The site on 2-amino-4-hydroxy-6-hydroxymethyldihydropteridine pyrophosphokinase from an Omnitrophica bacterium asks a binder to cover hydrophobic side chains while accommodating the charges around them. A helix presents leucine, isoleucine and tyrosine among glutamates and lysines, and the neighboring strand and loops continue the mixture. Shielding such a surface from water favors its nonpolar groups but is costly for any charge left without a partner.

The target sequence is: MVICYIGLGSNLGEREGNIKQALYLLKESRKIEIEKISSIIETEPVLPPHAPAQGRFLNAVVRIKTDLSPEELLSLLKEIERRMGRQPAPRFSPRIIDLDILLYGDRKIRKKTLEIPHPQIEERSFIKRLLKEVEE

The binder is an antibody Fv, numbered sequentially along each chain, and it starts as: VH: EVKLVESGGGLVKPGGSLKLSCAASGFTFSNFVMSWVRQTADKRLEWVASIYVGGVTYYSGSVKGRFTISRDIARNILYLQMSSLRSEDTAMYYCARSNQDHSSLGHWGQGTLVTVSS VL: DVVVTQTPLSLPVSLGDQASISCRSSEVDEIFKFFSFREWYLQKPGQSPKLLIYKISNRAPGVPDRFSGSGSGTDFTLKISRVEAEDLGVYYCFDTIVIPFKFGGGTKLEIK

Modelled complex:
């Protein structure tokens, strides 16, 4: 089993409830084992210049173990997003839920569809803080 | 307007079975967590079961293995199939819908009475 | 399982009094400990329960601002700043942070 870190974010609807539901769906999949969650923090959305204002995000990071490959894990996360009713929308639109692979063991992956370590780790200081809460 | 109407309650002997229904209207049924909550004669409330978005079900320890929550999305009906009934299952059974937080029970039906007595 | 202890069981008041009802959950789950899903419900005679407070401190639509909720860790409290006759009934707290979800035992708010 590989240790992975998943980012959870929501800025649409009942944000805390969306994060909790995503955790239950991850647990229900029986393909991952949840070990630890970070605190849940509120942040401003990251928007392109002159974009319309959006609601603030709630964010958390969860540490998991899995036997899924990086691509299989991504597929599971996308399926959970879809089951929660996330609609196709332009980049930077408000979202019921984001589920991102932040880290997958020590792997480095740079594909069109998947980048690990996730680029947001270096772009957003709060992600590093949340990662430290669940790293050992 | 959200409306929840329970039915199917009645008198049943210990060891018997009963199926409760909750007819729902005024919302997209599959987008919400639906729950059964029961109230005993001493006015205590007990969460019984929930069915989550995506169809995952959860049960209280007192009913797990004996009760099955299910739903018919096309007909907007929530069910509770109860089997191996015991006297302590005697209660008013409420159907409840969560708010969009998937947790708080913002809407409740009127209840249907189940009496388990020999 | 979490046990939710609600106090007091009976709360006699005069109209205009402040009222306070407390709940304590027996433990905090390490995976779900940061969630705030604790709620308060009022059941008037002959009615179904109605949601008053969700996520510790948020009033449901139509709930007067004399109702307030607070809490942290294992403890959460409902306060009514000036009790009115329409506030009488049985109050229940509800802990939905982890399954199985648990109600408190109820508090009957009644006139002295």
């Amino acid at each position: 089993m590989v240790i992975c870190y998943i980012g959870l974010g929501s800025n649409l609807g009942e944000r805390e409830g969306n994060i909790k539901q995503a955790l239950y769906l991850l647990k229900e999949s029986r393909k991952i084992e949840i070990e630890k969650i970070s605190s849940i923090i509120e942040t401003e959305p990251v928007l392109p210049p002159h974009a319309p204002a959006q609601g603030r995000f709630l964010n958390a990071v969860v540490r998991i173990k899995t036997d899924l490959s990086p691509e299989e894990l991504l597929s599971l996360l996308k399926e959970i997003e879809r089951r929660m009713g996330r609609q196709p929308a332009p980049r930077f639109s408000p979202r019921i839920i984001d589920l991102d692979i932040l880290l997958y063991g020590d792997r480095k992956i740079r594909k069109k569809t998947l980048e690990i370590p996730h680029p947001q780790i270096e772009e957003r200081s709060f992600i590093k803080r949340l990662l430290k809460e669940v790293e050992e | 307007e959200v409306k929840l109407v329970e039915s199917g309650g009645g008198l049943v002997k210990p060891g018997g079975s009963l199926k409760l229904s909750c007819a729902a209207s005024g919302f997209t049924f599959s987008n919400f967590v639906m729950s059964w909550v029961r109230q005993t004669a001493d006015k205590r409330l007990e969460w019984v079961a929930s069915i989550y978005v995506g169809g995952v079900t959860y049960y209280s320890g007192s009913v797990k293995g004996r009760f099955t929550i299910s739903r018919d999305i096309a007909r907007n009906i929530l069910y509770l199939q109860m089997s191996s009934l015991r006297s302590e299952d005697t209660a008013m059974y409420y159907c409840a819908r969560s708010n969009q937080d998937h947790s708080s029970l913002g809407h409740w039906g009127q209840g249907t009475l189940v009496t388990v007595s020999s | 399982d979490v046990v939710v202890t609600q106090t007091p069981l009976s709360l006699p008041v005069s109209l205009g009094d402040q009222a306070s009802i407390s709940c304590r959950s027996s433990e905090v789950d390490e995976i779900f400990k940061f969630f705030s899903f604790r709620e308060w419900y009022l059941q008037k005679p002959g009615q179904s329960p109605k949601l008053l407070i969700y996520k510790i401190s948020n009033r449901a639509p139509g709930v007067p601002d004399r109702f307030s909720g607070s809490g942290s860790g294992t403890d959460f409290t409902l306060k009514i700043s000036r009790v009115e006759a329409e506030d009488l009934g049985v109050y229940y707290c509800f802990d939905t942070i982890v399954i199985p979800f648990k109600f408190g035992g109820g508090t009957k708010l009644e006139i002295k």

Every structure here is a model, and every change in binding is an estimate that no experiment has checked. Each trial edits the best design so far, the incumbent, and is judged against it.

Trial 1 makes heavy-chain V53I in CDR-H2, where the valine only grazes target Gln21. The edit is predicted to leave binding about the same and is not kept. The isoleucine brushes target Met84 instead, so its extra carbon seems to trade one marginal contact for another.

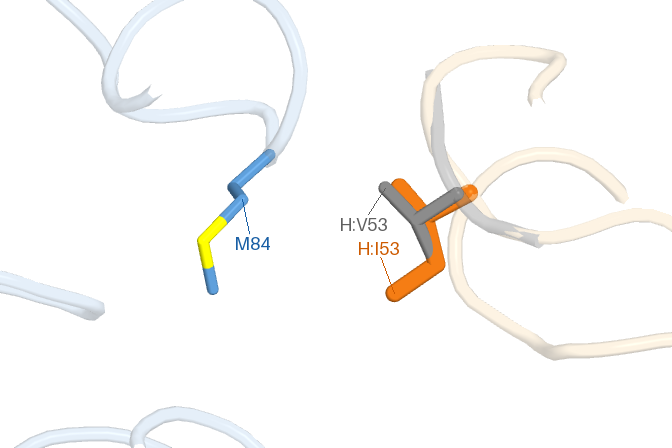
Heavy-chain V53I beside target Met84, with the old binder laid onto the new pose, the old side chain gray, the new one orange and the target blue. Only one of the repeated predictions is pictured each time, with dashes for its possible hydrogen bonds; some don't hold up in repeat predictions, and the text doesn't count them.

Trial 2 combines light-chain F32R in CDR-L1 with light-chain I99D in CDR-L3. The phenylalanine rests against target Leu23 and Tyr24, and the isoleucine against the same tyrosine. The pair is predicted to diminish binding and is dropped. The aspartate hydrogen-bonds to target Tyr24 and stays against it, but the arginine finds no stable partner. Light-chain Asp29 gains a salt bridge to target Lys27, while light-chain Ser36 loses its hydrogen bonding to target Glu16. New polar bonds probably fail to repay the lost hydrophobic cover, though neither edit can be blamed alone.

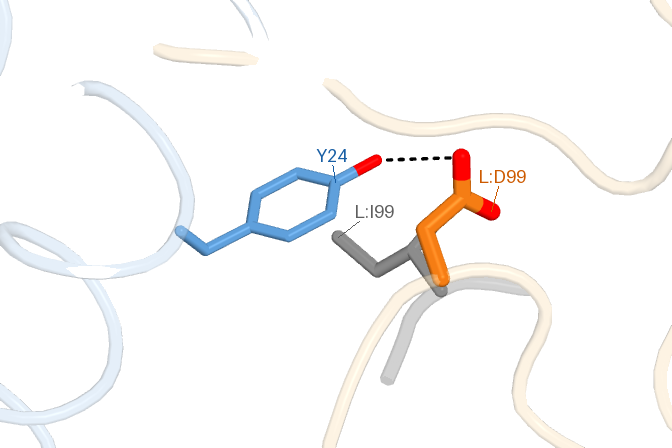
Light-chain I99D and target Tyr24, with the old binder laid onto the new pose.

In trial 3, light-chain V98L changes a CDR-L3 valine that lightly touches target Tyr24. This design is predicted to bind better and becomes the incumbent. The leucine has no lasting contact with the target, although heavy-chain Val56 now lies against target Arg83. Any benefit is likely indirect, perhaps through how the loops settle on the site.

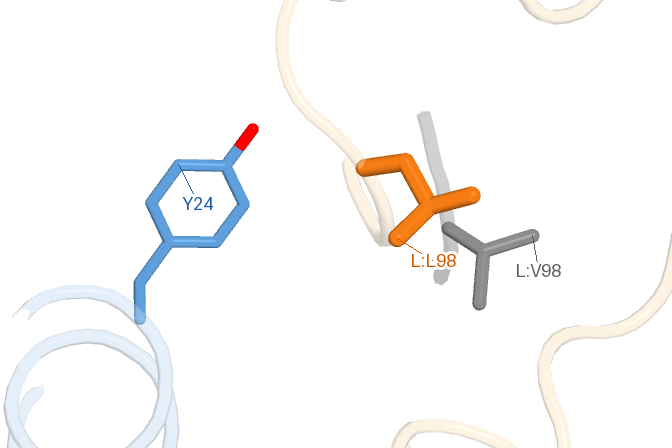
Light-chain V98L near target Tyr24.

Trial 4 tries heavy-chain Y58L, replacing a CDR-H2 tyrosine that leans on target Tyr24. It is predicted to be harmless, with no real gain, and the incumbent stands. Leucine keeps that contact, suggesting that an aliphatic group can serve in this background. Elsewhere, light-chain Phe37 reaches target Glu14, and light-chain Ile99 loses a backbone hydrogen bond to target Tyr24.

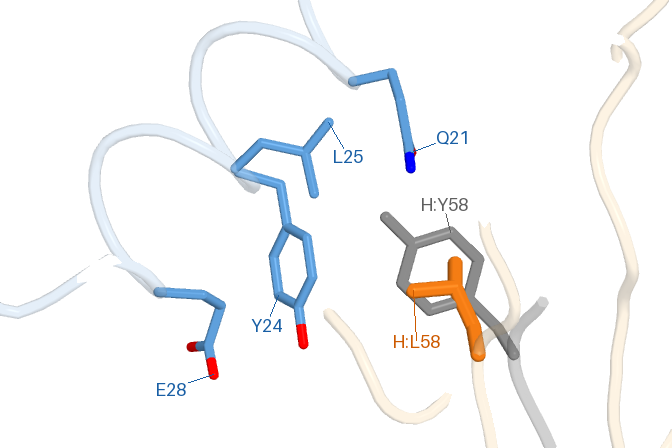
Heavy-chain Y58L with target Gln21, Tyr24, Leu25 and Glu28.

Trial 5 applies heavy-chain V53I to the present incumbent, whose valine skims target Met84 and Ile96. The edit is predicted to boost binding and is carried forward with light-chain V98L. The isoleucine only brushes target Met84, so the contacts do not explain the gain. Since the same edit is neutral in trial 1, its value may depend on a subtle repositioning brought by the light-chain leucine.

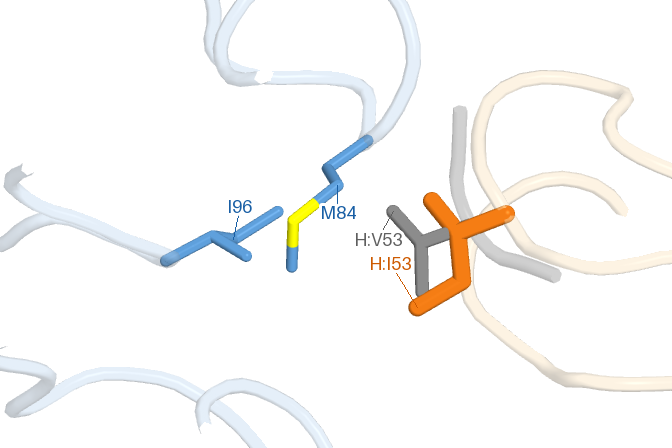
Heavy-chain V53I with target Met84 and Ile96.

Trial 6 pairs heavy-chain V56L in CDR-H2 with heavy-chain Q100N in CDR-H3. The valine sits against target Leu25 and Arg83, while the glutamine just reaches target Gly13 and Glu14. The result is predicted to bind worse, and both edits are discarded. Leucine keeps the valine's partners, and the shorter asparagine grazes only target Glu14. These small differences do not reveal which edit is responsible.

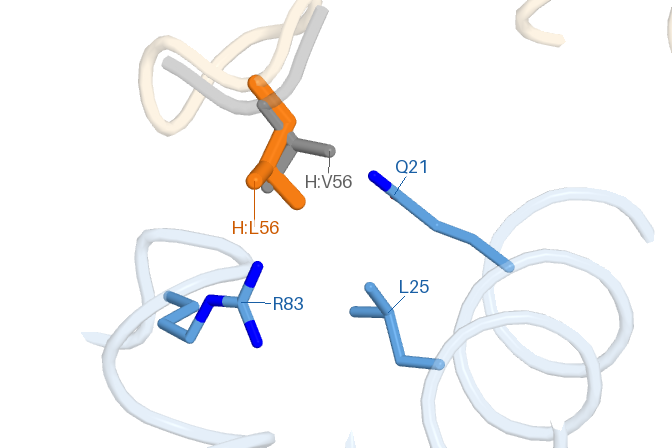
Heavy-chain V56L with target Gln21, Leu25 and Arg83.

Heavy-chain Y58L returns in trial 7, where the tyrosine has only glancing contact with target Gln21, Tyr24, Leu25 and Glu28. Here it is predicted to be harmful, and the tyrosine stays. Leucine settles against target Tyr24, and light-chain Ile99 again loses its backbone hydrogen bond to that residue. That loss also occurs in the neutral trial 4, so it cannot be the whole explanation. The isoleucine now at heavy-chain position 53 may alter what this loop tolerates.

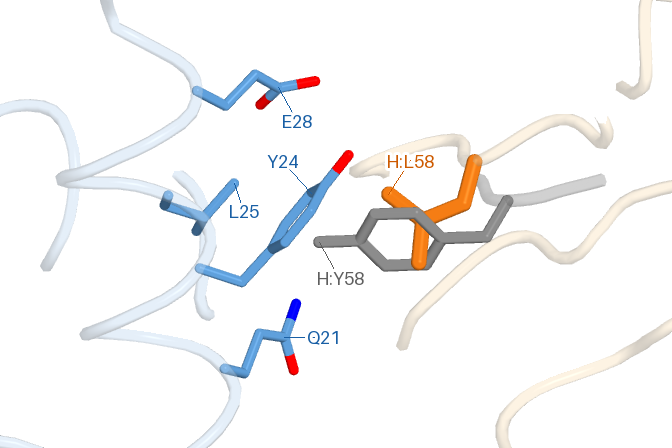
Heavy-chain Y58L among target Gln21, Tyr24, Leu25 and Glu28.

Trial 8 makes heavy-chain S103N in CDR-H3, where the serine lies against target Glu14. Binding is predicted to be essentially unchanged, so the serine remains. Asparagine meets the same glutamate without adding a hydrogen bond, which may be why the larger polar group brings nothing.

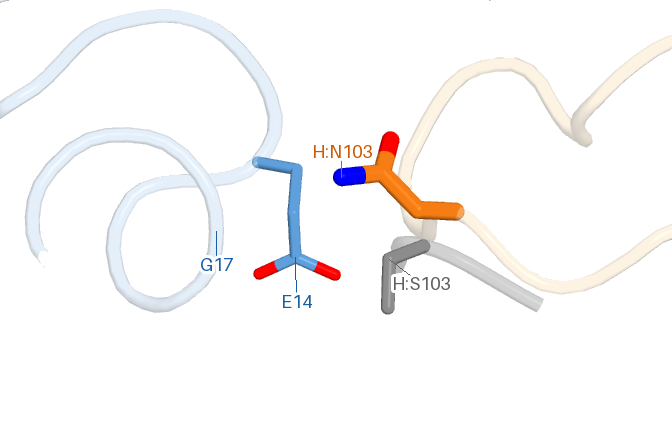
Heavy-chain S103N with target Glu14 and Gly17.

Trial 9 takes heavy-chain V56L alone, changing the valine that rests on target Leu25 and Arg83. The edit is predicted to diminish binding and is rejected. Leucine touches the same residues, so the likely difference is shape, with compact, beta-branched valine fitting the space or supporting the loop better. This edit could therefore account for the outcome of trial 6, although that does not clear heavy-chain Q100N.

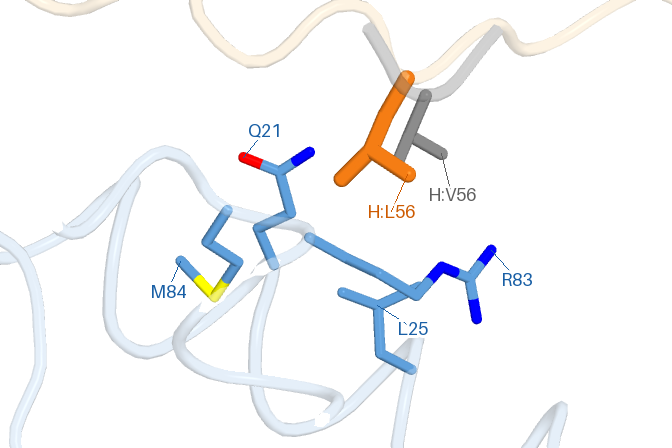
Heavy-chain V56L with target Gln21, Leu25, Arg83 and Met84.

Trial 10 introduces light-chain I31Y in CDR-L1 and light-chain F101Y in CDR-L3. The isoleucine packs against the target strand at Ile34 and Lys36, and the phenylalanine scarcely reaches target Lys20. The design is predicted to bind far worse and is set aside. Light-chain Tyr31 contacts target Ile34 and Ile37 but not Lys36, while light-chain Tyr101 remains at the fringe of target Lys20. A bulky ring may fit the strand poorly, or the added hydroxyl in CDR-L3 may disturb the antibody's own packing; the paired edits leave both possibilities open.

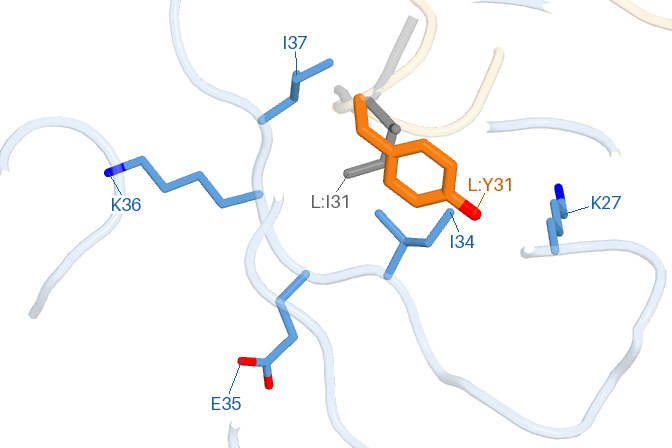
Light-chain I31Y with target Lys27, Ile34, Glu35, Lys36 and Ile37.

In trial 11, heavy-chain Q100N accompanies light-chain I97E. The glutamine brushes target Gly13 and Glu14, and the CDR-L3 isoleucine makes a backbone hydrogen bond with target Lys20. Together the edits are predicted to be harmful, and neither is kept. The asparagine grazes only target Glu14. The glutamate preserves the backbone bond but forms no salt bridge with the lysine, so it may carry an uncompensated charge. The heavy-chain edit could also contribute.

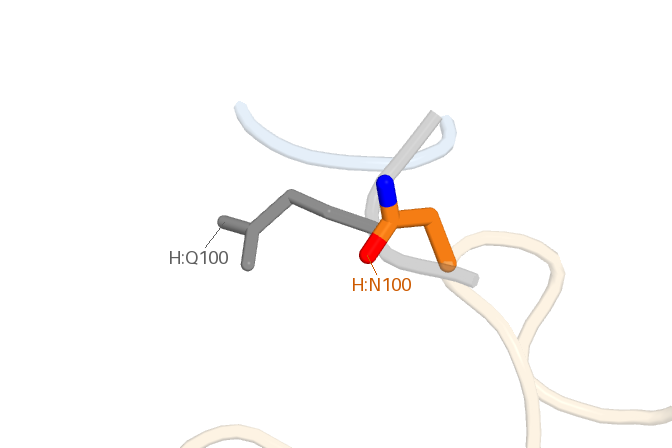
Heavy-chain Q100N, with no target residue close enough to be drawn.

Trial 12 joins heavy-chain G54A to light-chain F32G. The CDR-H2 glycine skirts target Arg83, Met84 and Gly85, while the phenylalanine covers target Lys20, Leu23 and Tyr24. This combination is predicted to bind worse, leaving the incumbent in place. The alanine meets target Gly85, and the new glycine makes a backbone hydrogen bond to target Tyr24, which also engages light-chain Asp29. However, light-chain Ile99 loses its bond to that tyrosine, heavy-chain Val56 leaves target Arg83, and light-chain Ile31 leaves target Lys36. As in trial 2, taking the ring off the helix is a plausible cost, but a second edit clouds the attribution.

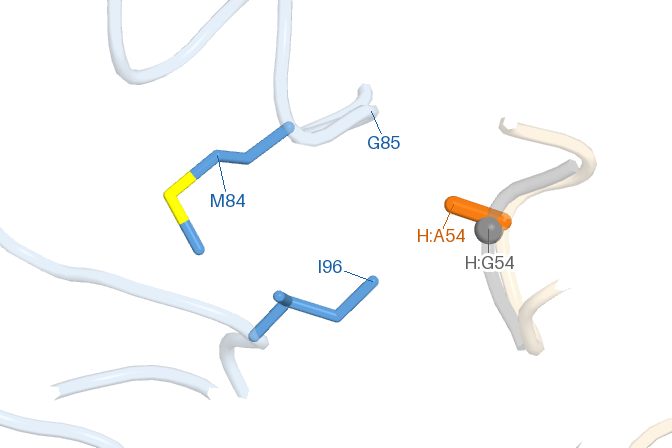
Heavy-chain G54A with target Met84, Gly85 and Ile96, the old binder laid onto the new pose.

Trial 13 tests light-chain F101H at the ring that marginally contacts target Lys20. The edit is predicted to be harmless but offers no advantage, and it is not adopted. Histidine is just as peripheral. The position thus seems to tolerate some polarity, which tilts suspicion in trial 10 toward light-chain I31Y, although histidine is smaller than tyrosine and an imperfect stand-in.

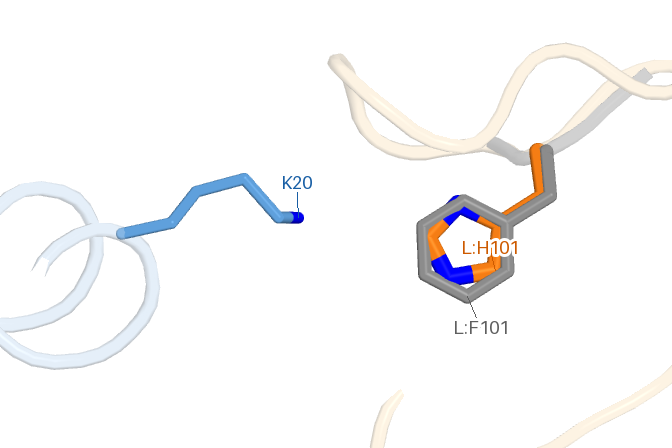
Light-chain F101H near target Lys20.

Trial 14 makes light-chain F35L in CDR-L1, where the ring nestles among target Glu16, Ile19, Lys20, Leu23 and Ile40. This single edit is predicted to diminish binding greatly and is discarded. Leucine retains target Glu16 and Lys20 but loses the hydrophobic partners, and light-chain Ile97 loses its backbone hydrogen bond to target Lys20. New contacts, including a hydrogen bond from heavy-chain His102 to target Asn18, do not make up the difference. Hydrophobicity alone appears insufficient: this patch probably needs the reach and breadth of the ring.

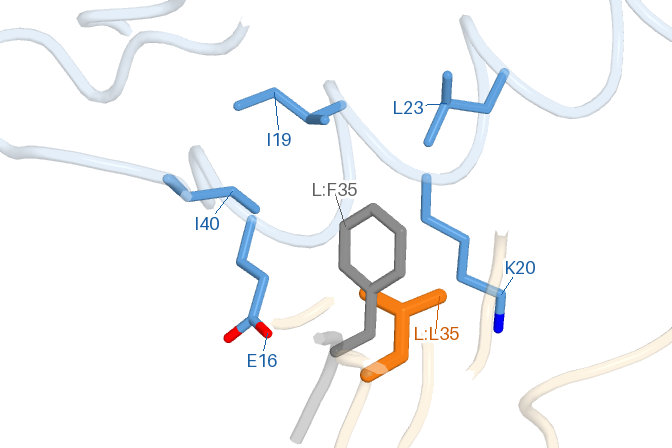
Light-chain F35L with target Glu16, Ile19, Lys20, Leu23 and Ile40.

Trial 15 combines light-chain F34I in CDR-L1 with light-chain I97V in CDR-L3. The phenylalanine rests on target Ile37, and the isoleucine holds the backbone hydrogen bond to target Lys20. The pair is predicted to be helpful, and both edits enter the incumbent. Light-chain Ile34 contacts target Ile40 as well as Ile37, light-chain Ile31 also gains target Ile37, and light-chain Val97 keeps the backbone bond. A smaller, branched residue may let CDR-L1 sit closer to the strand, though the gain cannot be assigned to either edit alone.

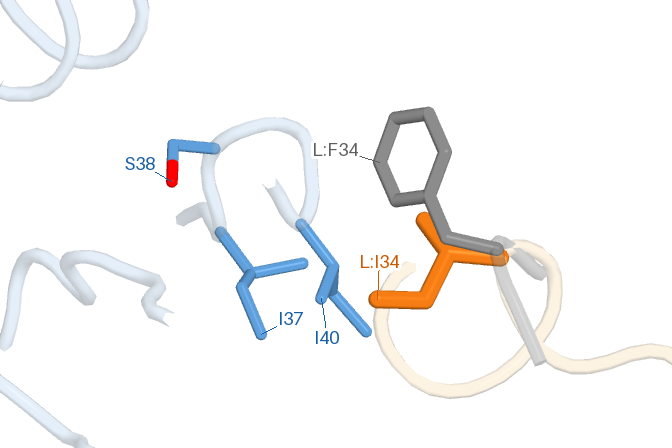
Light-chain F34I with target Ile37, Ser38 and Ile40.

In trial 16, heavy-chain S103A removes the hydroxyl from a serine that now only skims target Glu14. The variant is predicted to bind about as well as the incumbent, which is retained. Alanine makes the same faint contact. Taken with trial 8, this suggests that the hydroxyl contributes little.

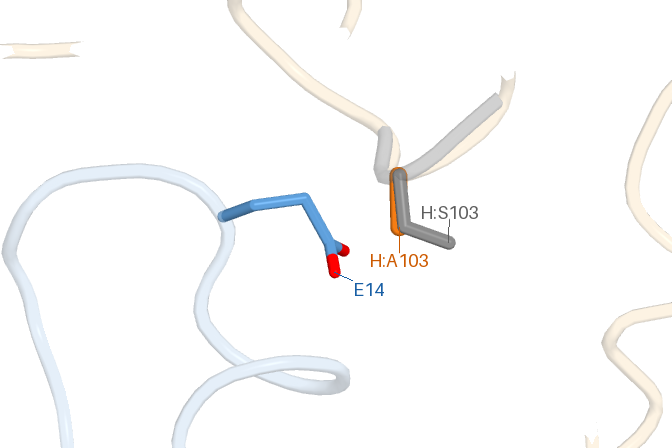
Heavy-chain S103A near target Glu14.

Trial 17 makes light-chain K55Q in CDR-L2, where the lysine forms salt bridges with target Glu14 and Glu16. The edit is predicted to make little difference to binding, and the lysine stays. Glutamine gives up the salt bridges but hydrogen-bonds to target Glu16. Charge pairs at a protein surface often yield little more than they cost in lost hydration, which may explain why a neutral donor suffices.

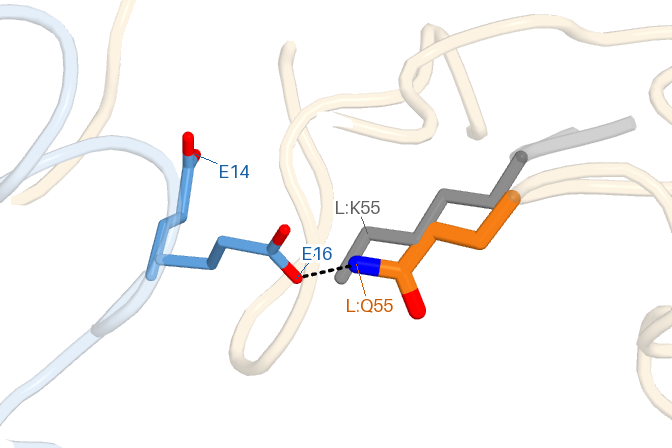
Light-chain K55Q with target Glu14 and Glu16.

The best design overall comes from trial 15 and carries heavy-chain V53I with light-chain F34I, I97V and V98L. It is predicted to bind far better than the starting antibody, and its interface is modeled with confidence.

Its sequence is: VH: EVKLVESGGGLVKPGGSLKLSCAASGFTFSNFVMSWVRQTADKRLEWVASIYIGGVTYYSGSVKGRFTISRDIARNILYLQMSSLRSEDTAMYYCARSNQDHSSLGHWGQGTLVTVSS VL: DVVVTQTPLSLPVSLGDQASISCRSSEVDEIFKIFSFREWYLQKPGQSPKLLIYKISNRAPGVPDRFSGSGSGTDFTLKISRVEAEDLGVYYCFDTVLIPFKFGGGTKLEIK

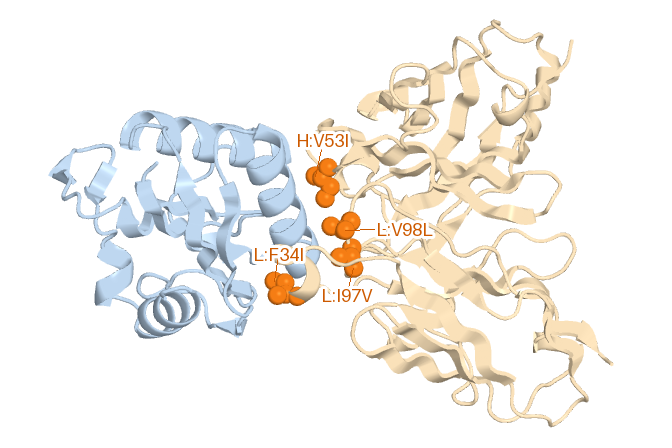
The whole final complex, with the target pale blue, the binder pale orange and the side chains that differ from the start as orange spheres.

The predictions favor a binder that covers the target's helix and adjoining strand with closely fitted hydrophobic side chains from CDR-L1. The clearest requirement is the ring of light-chain Phe35, which reaches target Ile19, Leu23 and Ile40. Light-chain Phe32 and Phe37 extend the aromatic cover along the helix, although the first is edited only in pairs and the second is untested. Toward the strand, the favored design uses branched aliphatic residues, light-chain Ile31 and Ile34. In CDR-L3, light-chain Thr96 and Val97 make backbone hydrogen bonds with target Lys20, and light-chain Ile99 does so with target Tyr24. Light-chain Leu98 appears to help indirectly.

On the heavy chain, the models prefer a compact Val56 against target Leu25 and Arg83, together with heavy-chain Tyr58 and Ile53, the latter ending up against target Ile96. Heavy-chain position 103 is permissive among the small residues tried, and light-chain position 55 accepts a neutral hydrogen-bond donor in place of a charge.

The predictions argue against leucine at light-chain position 35 or heavy-chain position 56. With less certainty, because the edits come in pairs, they also disfavor tyrosine at light-chain position 31, removal of the ring at light-chain position 32, and acidic residues at light-chain positions 97 and 99. Despite the site's many charges, the models reward well-shaped nonpolar packing, and no design that adds a charged side chain is predicted to bind better.